# Designing an antibody against the molybdopterin synthase sulfur carrier subunit

## The target and its site

The target is the molybdopterin synthase sulfur carrier subunit, a small protein whose C-terminal glycine carries the sulfur used to build molybdopterin. The sequence modelled here may be one domain of it. The structures and the binding outcomes described here are all computed, not measured.

Target sequence: MIQIKFFASLRESIGTSSLNLEYAGESTVADVAKELFERGEEWRLLEERDVLCAVNQTLCGKDAIVNDGDEIAFFPPVTGG

The binder is an antibody Fv, one heavy and one light variable domain, numbered sequentially along each chain.

Starting design: VH: EVQLVESGGGLVQPGGSLRLSCAASGFTDDDYHMHWVRQAPGKGLEWVGWIFPEYGVTDYADSVKGRFTISADTSKNTAYLQMNSLRAEDTAVYYCARFEDDDSYWGQGTLVTVSS VL: DIQMTQSPSSLSASVGDRVTITCRASQDIDDRLAWYQQKPGKAPKLLIYSASSLASGVPSRFSGSGSGTDFTLTISSLQPEDFATYYCQQYDTSTTTFGQGTKVEIK

Modelled complex:
Amino acid sequence: MIQIKFFASLRESIGTSSLNLEYAGESTVADVAKELFERGEEWRLLEERDVLCAVNQTLCGKDAIVNDGDEIAFFPPVTGG
Amino acid sequence: EVQLVESGGGLVQPGGSLRLSCAASGFTDDDYHMHWVRQAPGKGLEWVGWIFPEYGVTDYADSVKGRFTISADTSKNTAYLQMNSLRAEDTAVYYCARFEDDDSYWGQGTLVTVSS
Amino acid sequence: DIQMTQSPSSLSASVGDRVTITCRASQDIDDRLAWYQQKPGKAPKLLIYSASSLASGVPSRFSGSGSGTDFTLTISSLQPEDFATYYCQQYDTSTTTFGQGTKVEIK
């Protein structure tokens, strides 16, 4: 399982603060986000170029590798909430 | 009314340490980046770093990486800037700031002077 | 870090003048650019965000344009209260950066 957290305007737009996703093998943060797009248009906010992400509380790019048991967090841009 | 107040500035010798505080009040949410921005006398603005207090993630300007650490105590609505190995070029007014989409909030700044 | 270069570093103008300040990013930042005004002894104030959107309470004589690497702040008719230093800021990456500033002085 991967735990995913959403903060601030992302949480408000998406309508949840967290969810769990089954690990599907080697994936990046971008791949995990893309899997969420089928849930609705509001989830495409995660692909905005200035949305920040972290894996296990370490700031990273969306190309970072995600492993089973990891926690992903998505943040608003540095100028925004 | 929203307010940011910096404190902890003063005179320190090169190689010394100092901790600044940024107390936030009047904000109704805690889902925000808190930034430190400095301005040397007569010079421009230089971003120092940020913390996202609810999750504790940080990032820093290259000029301060390894020497400065940003932290937060969400129960006190306060962010901190721990400055170590201070140099003369760190002399500046230090602001804390919250950048929102259509507005920005800044404190009045606190002066740090690094001098022998 | 992305470098932000402002031009000019200073200018002199009269009340009523049209003033143009430019900002160039070292890489494409799309529209993730803000403009700030700072008066002596005061904290900066946001004028423009997203390259062209006016911040809360900012007079309509201020406008911003551009995308990618080249950006412009325009003051259509300079007022006495507009003599200040102006900064651009990029926020396209986690390491936000400011330009060096442009001082607008009374002629």

The site on the target has three parts. A strand surface offers F7, A73 and F75, with K5 and E71 among them and L52 and L59 nearby. The C-terminal tail, P76 to G81, lies along the middle of the interface and exposes much of its backbone. Charged residues sit around these: R11 on a helix, and E48, R49 and D50 in a loop. The heavy chain covers the strands and R11, the light chain faces the charged loop, and both reach the tail.

## The tail and the charged loop

The first mutant carries heavy H33Y. In the starting design, heavy H33 sits in CDR-H1 and rests against the target's P76 and V78. Our model suggests that H33Y enhances recognition of the target, so it becomes the running best. Y33 keeps both contacts, extends to L52 and P77, and hydrogen-bonds to the backbone of P76. The likely reason is a larger aromatic side chain that also brings a hydroxyl.

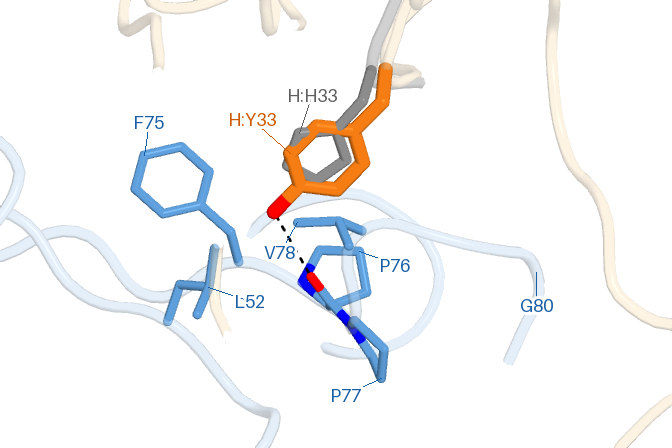
Heavy H33Y beside the target's L52, P76, P77 and V78, with the old side chain in gray, the new one in orange and the target's residues in blue. These views use one predicted model apiece and draw its polar contacts as dashes; the text follows the consensus of the predictions, so the two can differ.

The next swap is light R32Y, in CDR-L1. R32 forms salt bridges with the target's E48 and D50 and packs against D50, although the like-charged R49 is close by. Carrying R32Y, the complex with the target is predicted to be less stable than the running best, and the swap is dropped. Y32 hydrogen-bonds to E48 and touches R49 and D50, but an uncharged side chain cannot replace the salt bridges, which probably explains the loss.

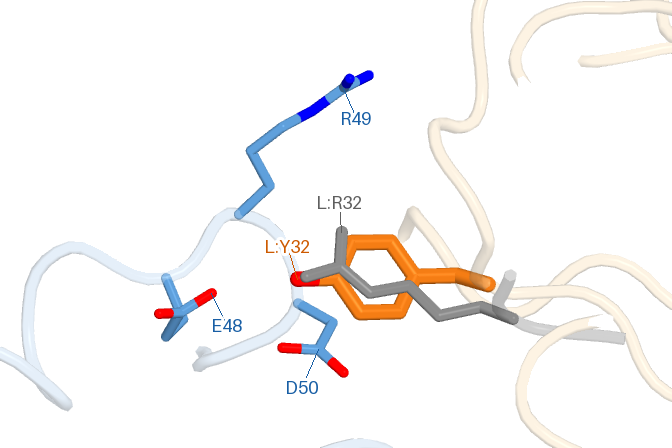
Light R32Y beside the target's E48, R49 and D50.

## The R11 corner and the light-chain loops

Next comes heavy D31E/D101E. D31, in CDR-H1, forms a salt bridge with the target's R11, packs on A8 and hydrogen-bonds to A8's backbone. D101, in CDR-H3, makes only slight contact with G80 and G81. There is reason to expect that D31E/D101E makes binding to the target stronger, and both swaps are kept. E31 holds all of D31's contacts and adds F7, perhaps because its side chain is longer. E101 merely grazes T79. The pair was tried together, so neither swap can claim the gain.

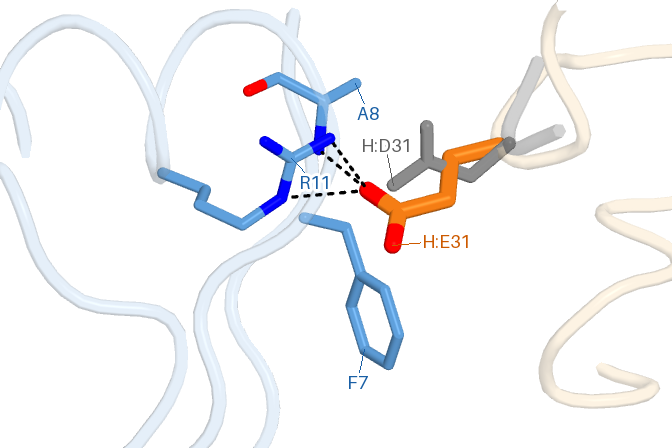
Heavy D31E beside the target's F7, A8 and R11.

Four swaps follow on that design: heavy M34L/D103T and light D30E/D92Y. Heavy M34 and D103 have no settled contact with the target. Light D30 and D92 both form salt bridges with the target's R49, and D92 also packs on it. Our model suggests that this set enhances recognition of the target, and all four swaps join the running best.

Light Y92 now lies against R49 and hydrogen-bonds to it through its own backbone, while E30 has no settled contact. L34 also has none, and T103 only brushes G81. Elsewhere, heavy E101 gains a backbone-to-backbone hydrogen bond with G80, and the side chain of light Y36 gains one to G81's backbone. An aromatic ring can pack well against arginine, which may help at light 92, but the set does not show which swap matters.

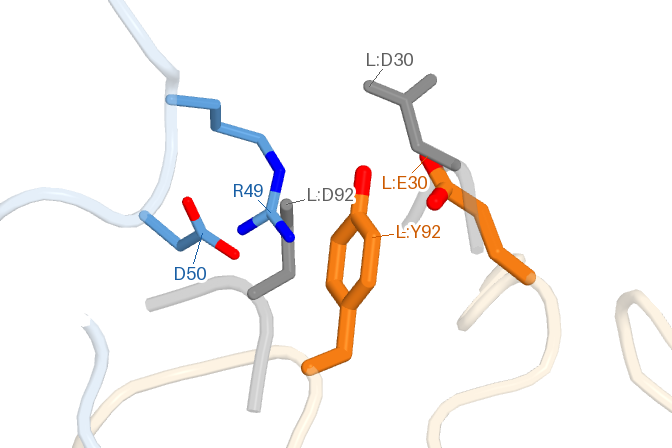
Light D92Y and D30E beside the target's R49 and D50.

Heavy E31K and light S94G make the next mutant. E31 is the residue bound to R11, A8 and F7, and light S94, in CDR-L3, packs on the target's L52 and V78. Carrying E31K/S94G, the complex with the target is modelled as less stable than the running best, which stays unchanged. K31 settles on nothing, and G94 keeps only a light touch on L52 and V78. A positive lysine facing positive R11 is the likelier problem, though the glycine may contribute.

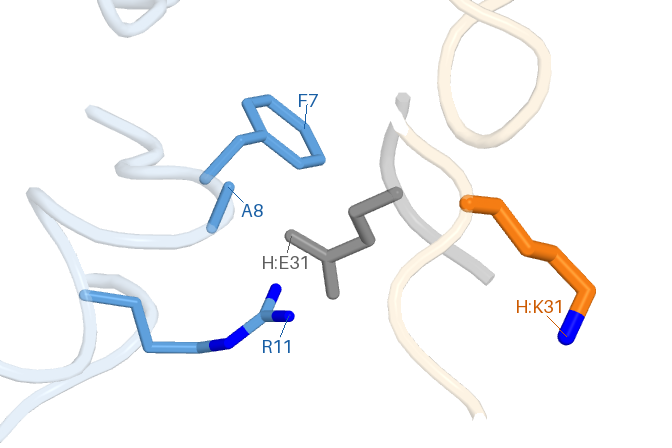
Heavy E31K beside the target's F7, A8 and R11.

## The strand surface and the glycine end

The following mutant has heavy Y55W/D59V, both in CDR-H2. Y55 packs across the target's F7, Q57, E71, A73 and F75 and hydrogen-bonds to E71; D59 packs on L59. There is reason to expect that Y55W/D59V makes binding to the target weaker, and neither swap is carried forward. W55 covers the same residues plus K5, and its backbone hydrogen-bonds to Q57, but the bond to E71 is gone. V59 has little hold on L59. Losing the polar partner for E71 may outweigh the extra surface, with D59V a possible second cause.

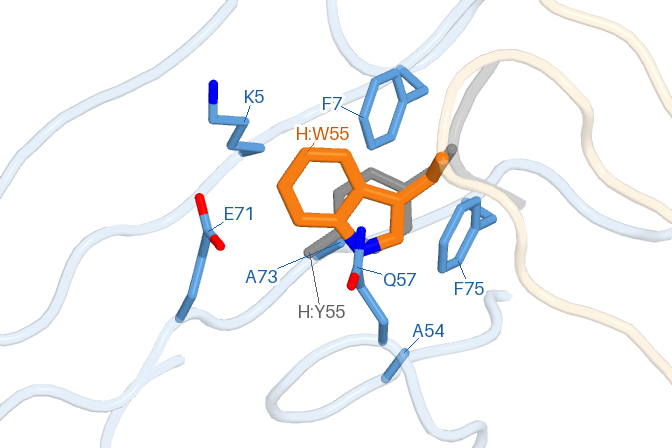
Heavy Y55W beside the target's K5, F7, Q57, E71, A73 and F75.

Acidic swaps come next: heavy E31D/E101D with light Y91D/Y92D. E31 and light Y92 have the contacts already described. Heavy E101 pairs backbone to backbone with the target's G80, and light Y91 packs on T79 and G80. Our model suggests that the set hinders recognition of the target, and the running best stands.

D31 keeps A8 and R11 but loses F7, and D101 loses its pairing with G80. Light D92 forms a salt bridge with R49, whereas light D91 hydrogen-bonds to T79 but sits near the like-charged D50. Exchanging two aromatic rings for acids is a plausible cause, but the four swaps cannot be separated.

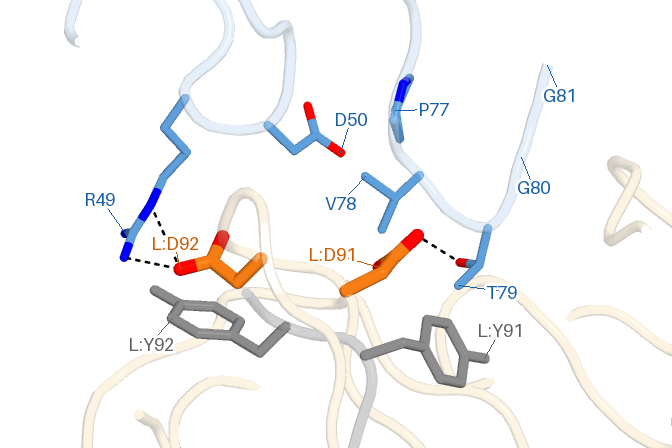
Light Y91D and Y92D beside the target's R49, D50, T79 and G80.

The next mutant is heavy T28P/Y55L. T28 has no settled contact with the target, while Y55 holds the strand surface and E71. Carrying T28P/Y55L, the complex with the target is expected to be less stable than the running best, and it is set aside. L55 still packs on F7, A73 and F75, and its backbone hydrogen-bonds to Q57, but it no longer reaches E71. Leucine has no polar group to offer E71, a likely part of the loss. P28 touches nothing, though an effect on the loop's shape cannot be excluded.

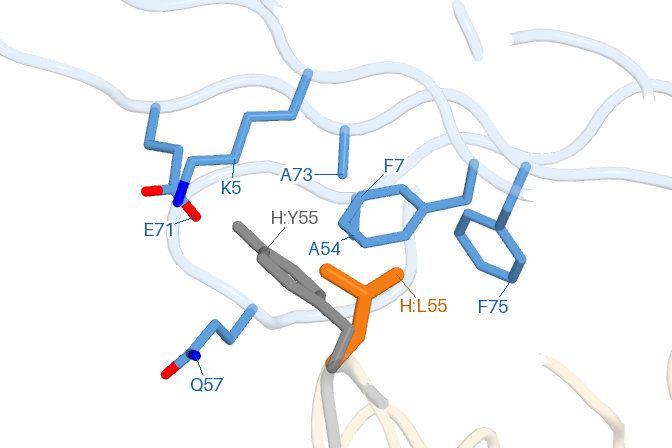
Heavy Y55L beside the target's F7, Q57, E71, A73 and F75.

## The middle of the heavy-chain face

Heavy Y33L/F52Y is next. Y33 packs on the target's L52, P76 and V78 and hydrogen-bonds to P76's backbone; F52, in CDR-H2, packs on F7 and F75. There is reason to expect that Y33L/F52Y makes binding to the target weaker, so the running best remains. L33 keeps only V78, whereas Y52 still packs on F7 and F75. The smaller, nonpolar leucine looks the more probable cause, though the pair was not split.

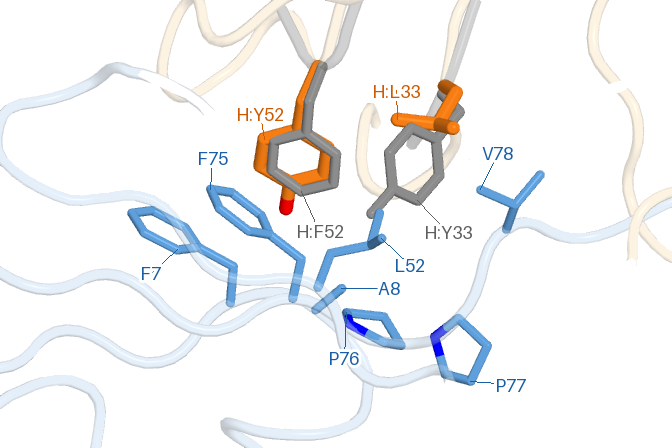
Heavy Y33L and F52Y beside the target's F7, L52, F75, P76 and V78.

Another pair joins heavy Y33V to light Y92R. The tyrosines they replace hold the tail and R49 respectively. Our model suggests that Y33V/Y92R strongly hinders recognition of the target, and both swaps are discarded. V33 touches only V78. Light R92 finds a salt bridge with D50 but lies against the like-charged R49. Lost aromatic surface at heavy 33 and repulsion at light 92 are both plausible, in unknown proportion.

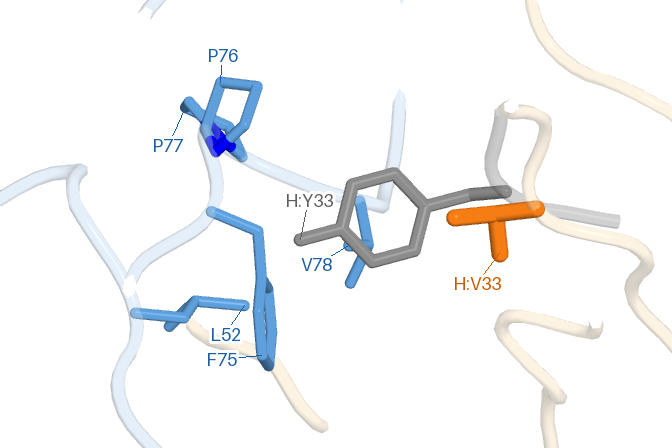
Heavy Y33V beside the target's L52, P76 and V78.

The next mutant combines heavy F52W with light Y92F. F52 lies on the target's F7 and F75, and Y92 on R49. Carrying F52W/Y92F, the complex with the target is predicted to be about as stable as the running best, which is retained. W52 keeps F7 and F75 and adds A8 and P76, while heavy Y33 gives up its packing on P76. Light F92 keeps both the packing and the backbone hydrogen bond to R49. Both positions stay aromatic, which may be why little changes, although opposite effects could also cancel.

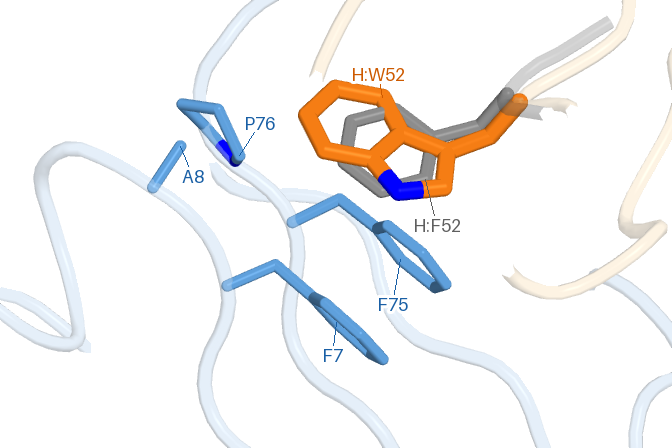
Heavy F52W beside the target's F7, A8, F75 and P76.

Heavy E31D/Y33F alters two neighbours of known role: E31 on R11, A8 and F7, and Y33 on the tail and L52. There is reason to expect that E31D/Y33F makes binding to the target much weaker, and the running best is kept. D31 retains A8 and R11 without F7. F33 retains L52 and V78 and gains F75, but loses P76, including the hydrogen bond. Phenylalanine lacks the hydroxyl, a likely contributor beside the shorter acid.

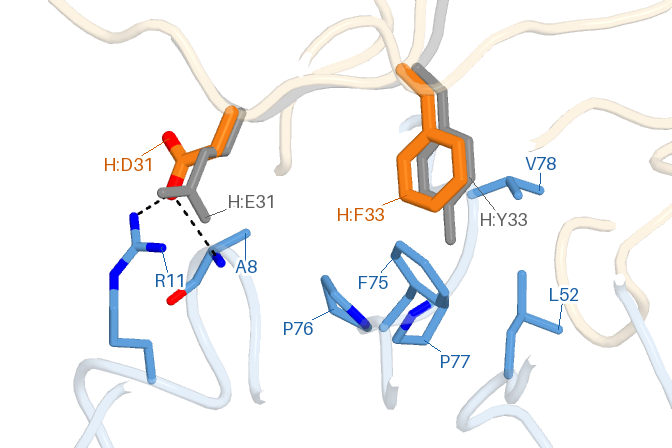
Heavy Y33F and E31D beside the target's A8, R11, L52, P76 and V78.

## Around F7 and F75

The next set is heavy L34I/F52Y/Y55L with light R32D. L34 has no settled contact; F52 and Y55 cover the strand surface; light R32 now forms its salt bridge with D50 alone. Our model suggests that the set hinders recognition of the target, and none of it is kept. Y52 still packs on F7 and F75, and I34 touches nothing. L55 loses E71, and light D32 turns to R49 for its salt bridge. The lost bond to E71 and the reversed charge near D50 are both candidate causes.

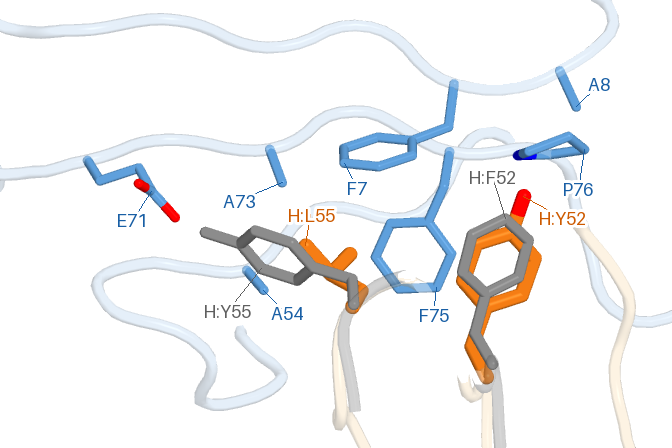
Heavy Y55L and F52Y beside the target's F7, E71, A73 and F75.

Heavy F52L is tried alone, replacing the ring that rests on F7 and F75. Carrying F52L, the complex with the target is predicted to be far less stable than the running best, and F52 stays. L52 still packs on both phenylalanines, so its direct contacts do not explain so large a drop. Farther off, heavy E101 loses its pairing with G80 and light Y36 its hydrogen bond to G81. The missing aromatic ring may matter, but the link to those losses is unclear.

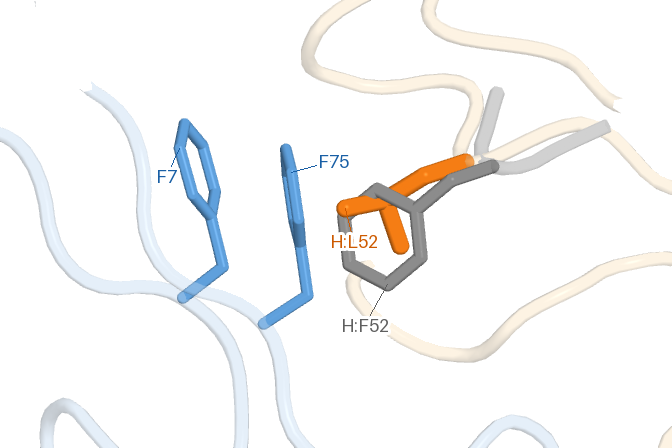
Heavy F52L beside the target's F7 and F75.

Heavy F52I/D59L changes the same ring together with D59, which packs on the target's L59. There is reason to expect that F52I/D59L makes binding to the target weaker, and the running best holds. I52 reaches F75 but not F7, while the binder's new leucine still packs on the target's L59. The smaller, non-aromatic side chain at 52 is the likelier cause.

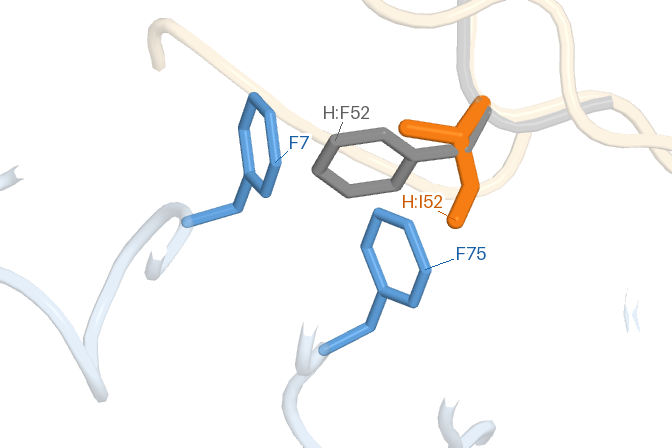
Heavy F52I beside the target's F7 and F75.

## The glycine end and E71

Heavy E101W combines with light R32P/Y91D/S94Y. The old residues pair with G80's backbone, bridge to D50, pack on T79 and G80, and pack on L52 and V78, in that order. Our model suggests that the set greatly hinders recognition of the target, and it goes no further. W101 only skims G80 and G81, and P32 touches nothing. D91 keeps T79, while Y94 trades V78 for L59. Light Y36 also loses G81. Proline cannot form R32's salt bridge, one probable cause among several.

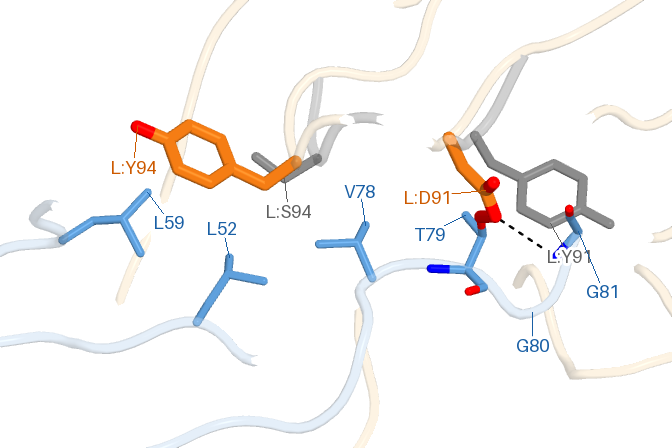
Light Y91D and S94Y beside the target's L52, L59, V78, T79 and G80.

Next is heavy Y55L/E101I with light R32K/T95R. Y55, E101 and R32 hold E71, G80 and D50 respectively; T95 has no settled contact. Carrying these swaps, the complex with the target is modelled as less stable than the running best, which is unchanged. L55 keeps F7, Q57, A73 and F75 but not E71. I101 packs on T79 without the pairing to G80, and neither K32 nor R95 finds a steady contact. The lost polar contacts with E71 and D50 are a reasonable, unseparated explanation.

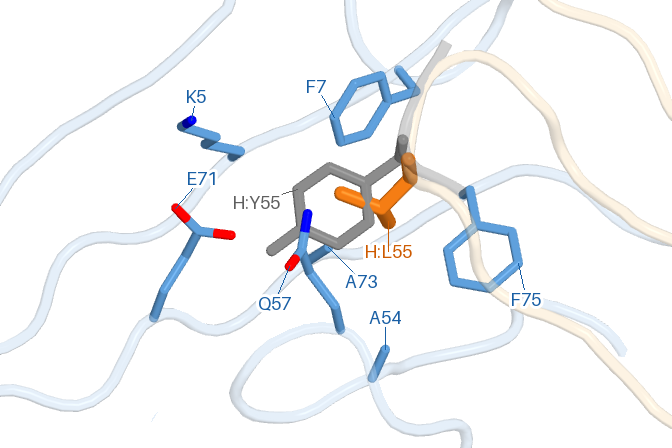
Heavy Y55L beside the target's F7, Q57, E71, A73 and F75.

## The best design

The best design overall is the one that took up heavy M34L/D103T and light D30E/D92Y, on top of heavy H33Y and D31E/D101E. Its binding is predicted to be far stronger than the starting design's.

Final design: VH: EVQLVESGGGLVQPGGSLRLSCAASGFTDDEYYLHWVRQAPGKGLEWVGWIFPEYGVTDYADSVKGRFTISADTSKNTAYLQMNSLRAEDTAVYYCARFEEDTSYWGQGTLVTVSS VL: DIQMTQSPSSLSASVGDRVTITCRASQDIEDRLAWYQQKPGKAPKLLIYSASSLASGVPSRFSGSGSGTDFTLTISSLQPEDFATYYCQQYYTSTTTFGQGTKVEIK

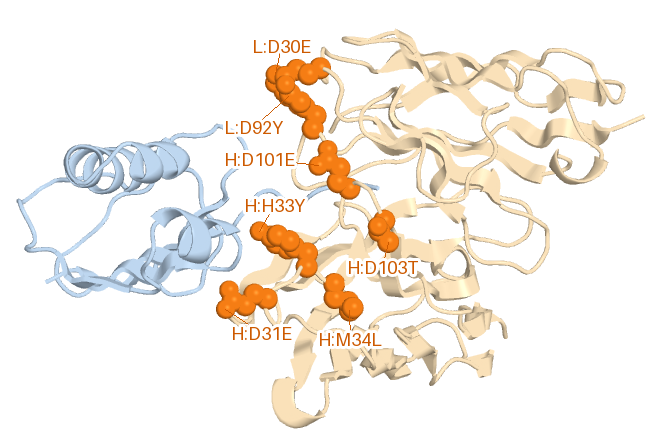
The whole final complex, with the target in pale blue, the binder in pale orange and the side chains that differ from the start as orange spheres.

## What this target wants from a binder

The predictions favor a tyrosine at heavy 33, where ring and hydroxyl together serve L52, V78 and the backbone of P76. Histidine does less well, and leucine, valine and phenylalanine all appear in weaker mutants, though each with a partner swap.

Heavy 52 favors an aromatic side chain over F7 and F75. Leucine alone is costly, and isoleucine falls short in company. Tryptophan holds level alongside light Y92F, while tyrosine has been seen only in weaker sets. At heavy 55, tyrosine joins broad packing to a hydrogen bond with E71; tryptophan and leucine lose that bond, always beside other swaps.

Charge needs matching. Heavy 31 favors an acid for R11, with glutamate also reaching F7, and lysine there is best avoided. Light 32 favors arginine for D50; tyrosine alone is weaker, and aspartate, proline and lysine do no better in mixed sets. Light 92 seems to suit a tyrosine or phenylalanine lying on R49, while arginine fares worse in a mixed set and aspartate has trailed tyrosine only in company.

At the glycine end, light Y91 and heavy E101 are worth keeping, with less certainty, since their replacements never came alone. The same caution applies to light S94, where neither glycine nor tyrosine came out ahead. Above all, the predictions favor keeping the aromatic surface, keeping positive charge away from R11, and holding on to the polar partners of E71 and P76.